Target, an extradiol dioxygenase from Actinomycetes: MTVQPIPDGYHTVTPWIISRDTAGLIDYLKEAFGAEEIARVVGEDGRIGHAEVRIGDSVVMPFDAPPDWPPTPAFLRLYVEDADAAHRRAVAAGGASVTEVTHLFFGDRIGRVRDPLGNLWWLQTRVEDVSPAEMERRLGDPKWTEAMAYVQGADFFPGAHG

Starting design, a 93-residue minibinder: SNYTDNDLDAAMGALGSDTLKKILNKFIDYIGEDIPKDKDGYFKLSGIDSKVFKDFLYNELPKDPDFSKSDTDLASLIITEFPKAKFKIDLDR

The predicted pose of the binder on its target:
């Protein structure tokens, strides 16, 4: 038997997602992002203490917050084949749009969705290669600078303004 | 036992759910029958004879070079020491 330091199918960064309702989050990720549930483990306390979900080529590890932990929202970026379709599907699955999908000066389309458990998902697709000269031209045009201001102005913490 | 839910979670993290999935698929092939599930699709550890599972882990699984001794030891620990744990795993069957 040979030790393999990094198991097949896992990447160097494997995020936790600390949630109040990991079962509900997994259902959302399946519907919103076509995620594949690899496994979940329920301990004696009745909570999901370990789970693994594949989104595209990557694994995330959600689990139920212990009773004395606050839920800690995750902020994760997904590079996807079609940010527009992913955003629509994520909203239809029960998420809330934080940023409508917007075409930015550097050739990416970017949107954001908050899932029902409070995590923020950045959805991004490169749709064109943009030369340095064209980027400079775009930055002189209000269409592109207004798009960037809209995306940069997103409110990630709407309940925190009290 | 002396093991806690935190120990279960750590052992699962160390083994990796994909590794456990592969081990369980090979075990199902070895015994020729599915592992019983409850109405919600969870595997019941009480439906796995731990002696049969350990025999598979230590006499059959080592024939496959894809699995380490750590894999077999962790799988054995998980199945035998956490009798109330439930597993929901999407097997490739």
């Amino acid at each position: 038997m040979t030790v393999q330091p990094i198991p097949d199918g896992y990447h160097t960064v494997t995020p936790w997602i600390i949630s109040r309702d990991t079962a509900g989050l997994i259902d959302y990720l399946k519907e919103a992002f076509g995620a594949e549930e690899i496994a979940r483990v329920v301990g004696e306390d009745g909570r999901i203490g370990h789970a693994e979900v594949r989104i595209g080529d990557s694994v995330v590890m959600p689990f139920d917050a212990p009773p004395d932990w606050p839920p800690t929202p995750a902020f994760l970026r997904l590079y996807v084949e079609d940010a527009d379709a992913a955003h629509r599907r994520a909203v239809a699955a029960g998420g809330a749009s934080v940023t409508e999908v917007t075409h930015l000066f550097f050739g990416d389309r970017i949107g954001r969705v908050r899932d029902p458990l409070g995590n923020l998902w950045w959805l991004q697709t490169r749709v064109e290669d943009v030369s340095p000269a064209e980027m400079e031209r775009r930055l002189g045009d209000p269409k592109w600078t207004e798009a960037m201001a809209y995306v940069q102005g997103a409110d990630f913490f709407p309940g925190a303004h009290g | 036992s002396n093991y806690t839910d935190n120990d279960l979670d750590a052992a699962m993290g160390a083994l990796g759910s994909d590794t456990l999935k592969k081990i369980l698929n090979k075990f199902i092939d070895y015994i020729g029958e599915d592992i019983p599930k409850d109405k919600d699709g969870y595997f019941k550890l009480s439906g796995i004879d731990s002696k049969v599972f350990k025999d598979f882990l230590y006499n059959e699984l080592p024939k496959d070079p894809d699995f380490s001794k750590s894999d077999t030891d962790l799988a054995s620990l998980i199945i035998t020491e956490f009798p109330k744990a439930k597993f929901k795993i999407d097997l490739d069957r």

The site centred on the target's strand from E36 to V42, the acidic loop after it, and nearby H50, E52 and Y10. The binder paired its first strand with the target's backbone at R40 and V42 and set its first two helices alongside. All structures and binding outcomes here were computed, not measured.

## Round 1: position 18

With D to I at position 18, predicted affinity rose far above that of the starting design. In helix 2, the aspartate had rested on target Y10 and hydrogen-bonded to it through the backbone. Isoleucine kept both contacts and also reached target G9 and I38, suggesting that this patch suited a hydrophobic side chain better than a charge. This variant became the parent, the design on which further mutations were made.

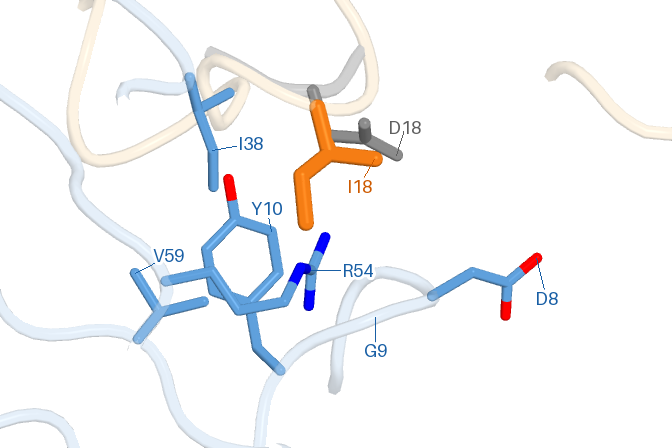
D to I at position 18, with the old side chain gray, the new one orange, and target residues including G9, Y10 and I38 blue. Each close-up shows one of several predicted models, with close polar atoms joined by dashes; the discussion ignores those that don't recur across predictions.

## Round 2: positions 5 and 88

Together, D to G at position 5 and K to F at position 88 were expected to weaken the complex greatly, so the parent stayed. Glycine gave up helix 1's packing against target G43 and E44 and its hydrogen bonds to the E44 and D45 backbone. On the binder's strand, phenylalanine kept the pairing with target R40, removed a like charge beside it and added contact with E37. The lost loop contacts seemed the likelier cause, though neither mutation was tried alone.

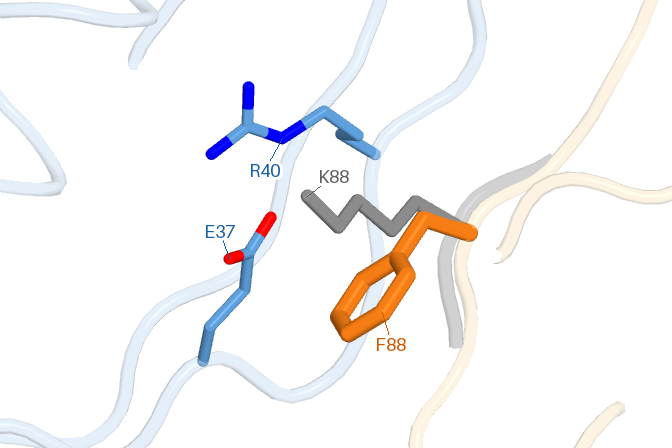
K to F at position 88, beside target E37 and R40.

## Round 3: position 15

L to F at position 15 yielded a binder predicted to grip far less firmly than the parent, and it was dropped. The helix 1 leucine had only grazed target P7, and phenylalanine found no lasting contact. Elsewhere, binder D90 gained a backbone hydrogen bond with target I38, while binder D92 approached the like charge of target E36. These shifts did not readily explain so large a loss.

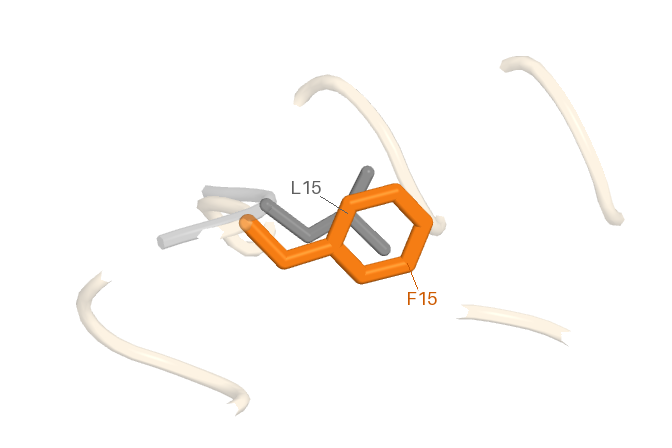
L to F at position 15, with no target residue near enough to draw.

## Round 4: position 87

Modelled affinity sank far below the parent's with F to G at position 87. The phenylalanine had sat against target V41, and without it the binder could not be placed reliably. Glycine probably both removed hydrophobic packing and loosened the pairing strand. Phenylalanine was retained.

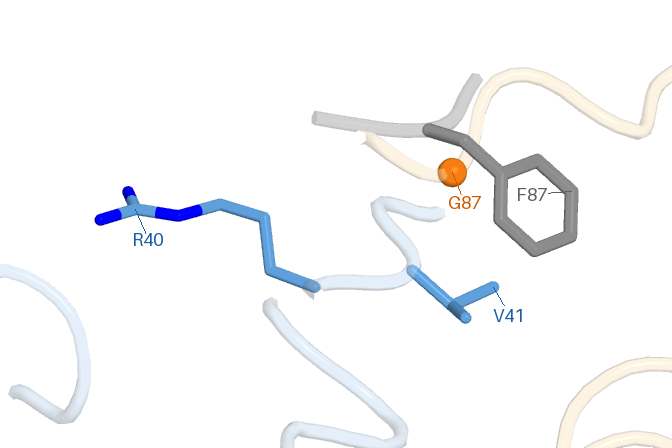
F to G at position 87, near target R40 and V41.

## Round 5: position 86

K to S at position 86 was expected to leave the complex about as stable as the parent's. This strand residue bonded to target V42 backbone to backbone, which serine did as well. The salt bridge from binder K21 to target E36 and the packing of binder Y42 against target V42 disappeared at little apparent cost. The mutation was not carried forward.

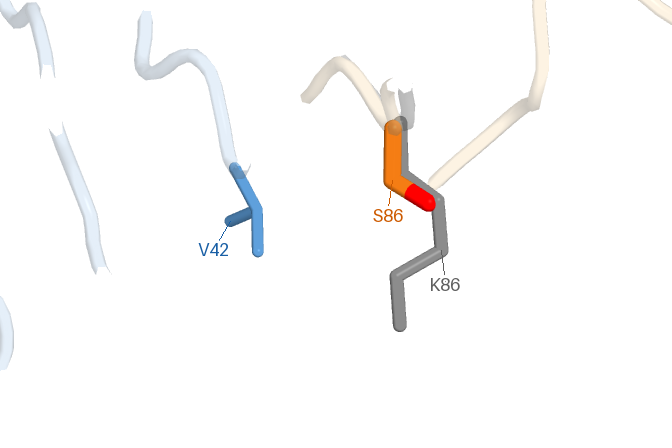
K to S at position 86, opposite target V42.

## Round 6: position 8

L to T at position 8 gave a much looser predicted grip than the parent's and was set aside. Leucine had packed from helix 1 onto target V41, which the shorter, more polar threonine scarcely reached. Binder D5 also lost contacts with target E44 and D45. New contacts from binder D9 and D90 apparently could not make up for the poorer fit.

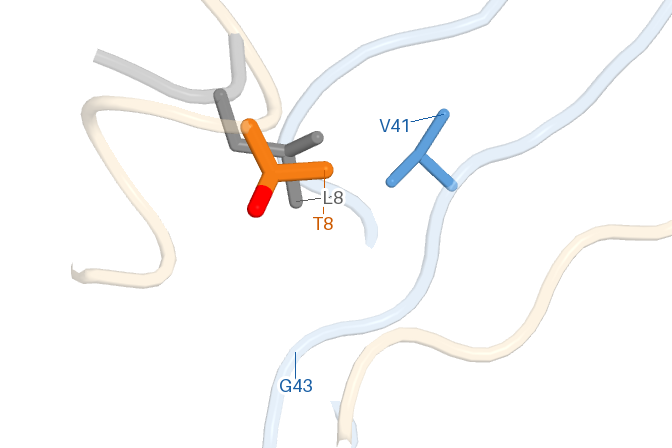
L to T at position 8, with target V41 and G43.

## Round 7: positions 17 and 90

The variant with S to Y at position 17 and D to K at position 90 fell far below the parent in predicted affinity and was discarded. The helix 2 serine had hydrogen-bonded to target Y10 and E52, while the loop aspartate lay near the like charge of target E36. No dependable bound arrangement emerged for the variant. Tyrosine may have been too bulky, but its effect could not be separated from the lysine's.

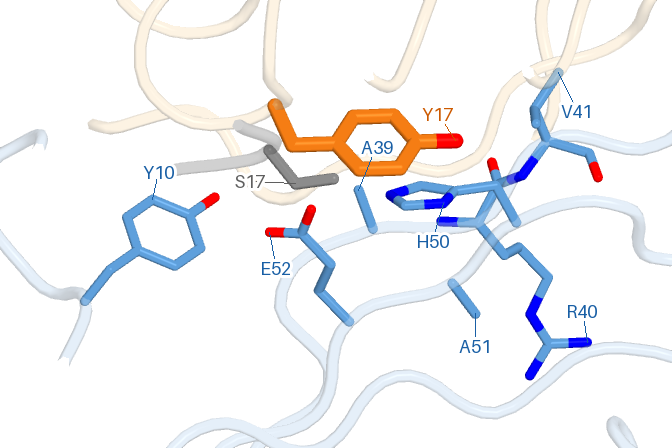
S to Y at position 17, among target residues including Y10, H50 and E52.

## Round 8: positions 9 and 86

D to L at position 9 with K to Y at position 86 was expected to weaken the complex, and neither was kept. Leucine touched target G49 as aspartate had, and tyrosine preserved the backbone bond to target V42. Binder D5, however, lost its packing on target G43 and its hydrogen bond to E44, while escaping that residue's charge. A looser hold on the loop may have mattered, whichever mutation caused it.

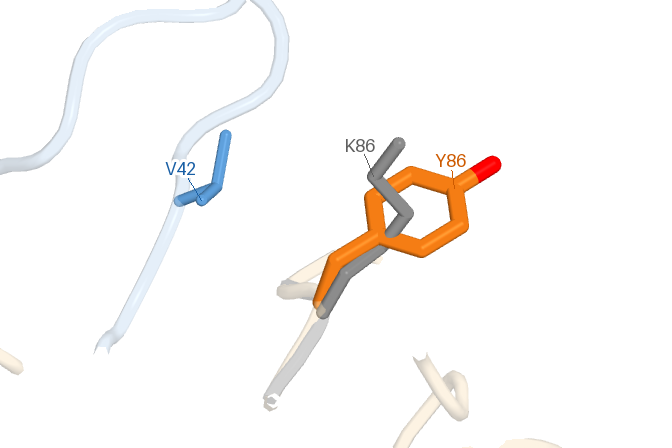
K to Y at position 86, beside target V42.

## Round 9: positions 70 and 84

S to E at position 70 and K to N at position 84 yielded a binder modelled to hold about as firmly as the parent. Position 70, in helix 4, made no persistent contact either way. The loop asparagine traded lysine's salt bridge with target E44 for a hydrogen bond and kept the packing, suggesting that the charge pair was dispensable. The parent was unchanged.

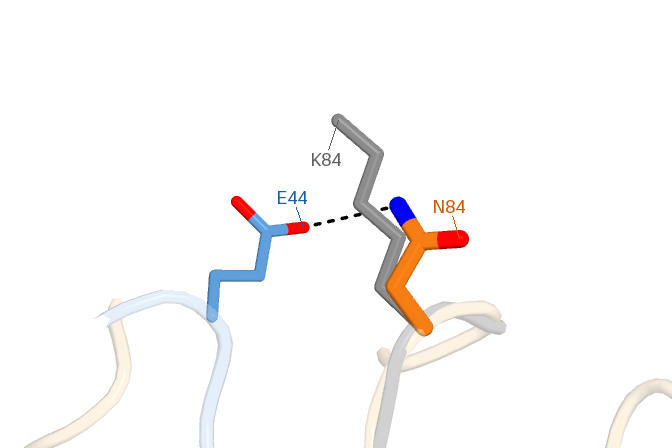
K to N at position 84, next to target E44.

## Round 10: position 9

D to Y at position 9 lifted predicted affinity above the parent's. Where aspartate had touched only target G49, tyrosine spread across V41, G43, G49 and H50 and hydrogen-bonded to the G43 backbone. A broad ring with a polar tip seemed to suit this surface, offering reach that the earlier leucine had lacked. This became the parent.

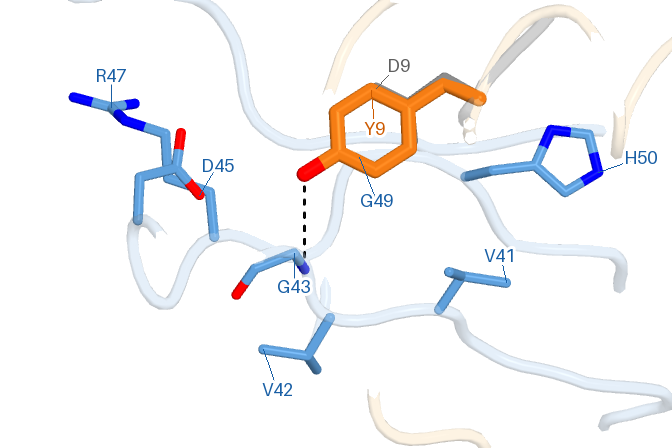
D to Y at position 9, with target residues including V41, G43, G49 and H50.

## Round 11: position 68

S to T at position 68 left the expected strength of the complex essentially unchanged. This loop residue brushed target T2 as serine and target Q4 as threonine, probably too lightly for an added methyl group to matter. Serine stayed.

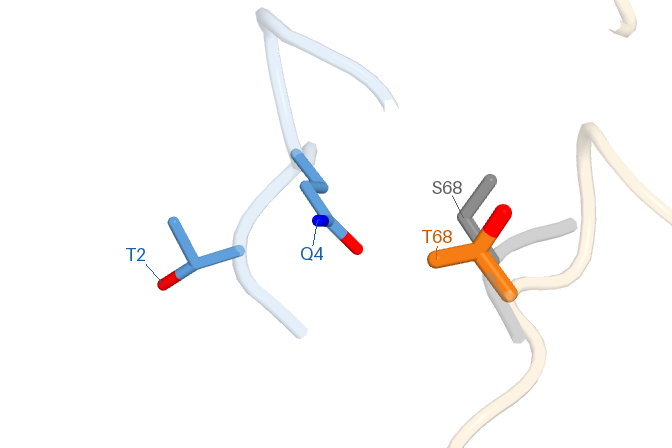
S to T at position 68, near target T2 and Q4.

## Round 12: position 8

L to Y at position 8 produced a binder predicted to hold far less firmly than the parent. Tyrosine still met target V41, but binder D5 no longer packed against target G43 and E44, perhaps because the ring displaced helix 1. Taken with the threonine result, this suggested a need for leucine's size and nonpolar character, and leucine remained.

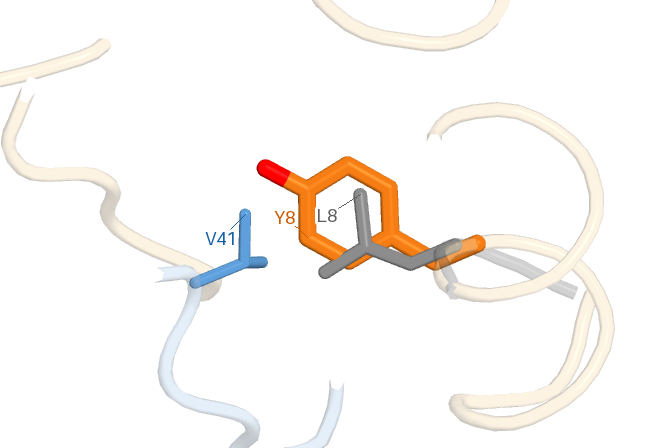
L to Y at position 8, against target V41.

## Round 13: positions 17 and 72

With S to A at position 17 and T to I at position 72, computed affinity rose above the parent's. Alanine lost the side-chain hydrogen bond to target E52 but kept the packing there and the backbone bonds to Y10 and E52, so the hydroxyl appeared unnecessary. Position 72, in helix 4, had no stable target contact before or after. The contacts did not establish which mutation helped, and both entered the parent.

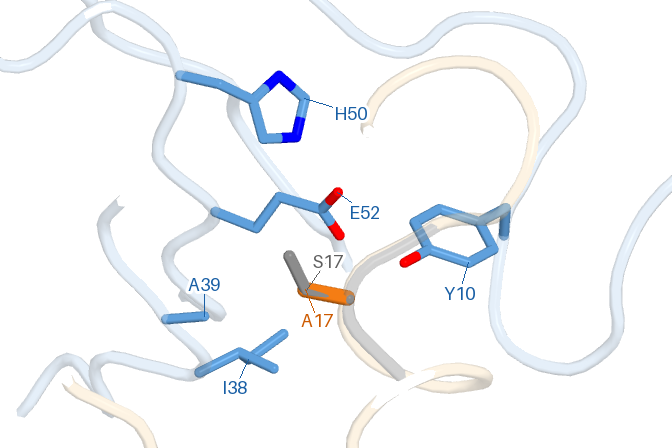
S to A at position 17, with target residues including Y10, I38 and E52.

## Round 14: positions 87 and 90

F to M at position 87 with D to P at position 90 was expected to strengthen the complex, and both were carried forward. Methionine lay against target V41 as phenylalanine had, and proline, like aspartate, only skimmed target E37 and I38. A more adaptable side chain, a stiffer loop or less negative charge near an acidic stretch could each have helped, but the unchanged contacts could not distinguish them.

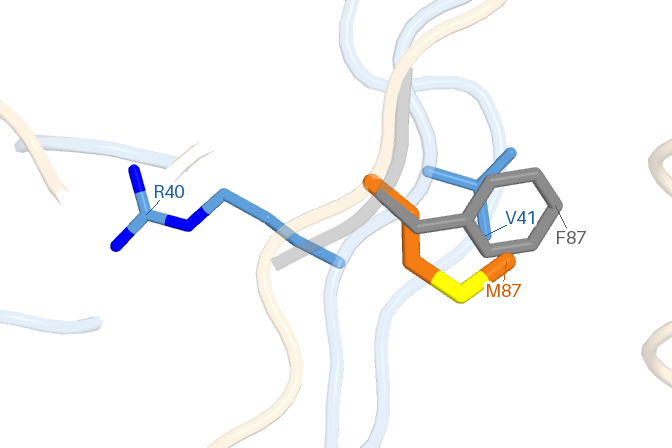
F to M at position 87, beside target R40 and V41.

## Round 15: positions 12 and 87

M to A at position 12 and M to F at position 87 gave a weaker predicted grip than the parent's, and neither was adopted. In helix 1, methionine had spanned target V41 and H50, whereas alanine reached only H50. The restored phenylalanine still packed against V41. Reduced cover of that valine was a plausible cause, although the reversion may also have contributed.

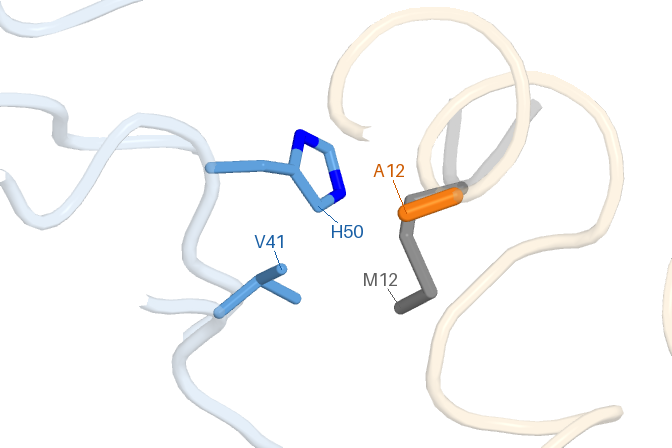
M to A at position 12, with target V41 and H50.

## What the target wants

The best design came from round 14 and was predicted to bind far better than the start. It carried Y9, A17, I18, I72, M87 and P90.

Final sequence: SNYTDNDLYAAMGALGAITLKKILNKFIDYIGEDIPKDKDGYFKLSGIDSKVFKDFLYNELPKDPDFSKSDIDLASLIITEFPKAKMKIPLDR

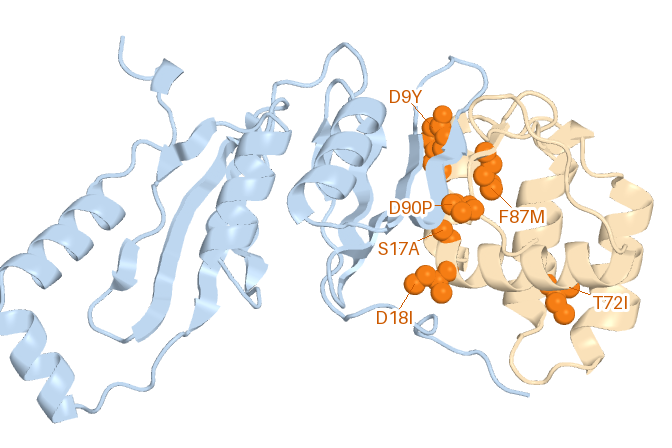
The final complex, with the target pale blue, the binder pale orange and side chains that differ from the start as orange spheres.

The predictions favored surrounding target V41 with substantial, largely hydrophobic binder side chains: leucine at 8, tyrosine at 9, and methionine at 12 and 87, the methionines judged only in paired mutations. They also favored isoleucine at 18 against target Y10 and I38 and, less certainly, a small residue at 17. Binder positions 86 and 88 supplied backbone pairing with target V42 and R40, while binder D5 hydrogen-bonded to the acidic loop despite its charge.

The predictions argued against threonine or tyrosine at 8, phenylalanine at 15 and glycine at 87, and variants that loosened binder D5 from the loop consistently fared worse. The polar swaps at 68, 70, 84 and 86 made little difference, so the advantage seemed to lie in well-fitted packing around an intact strand pair.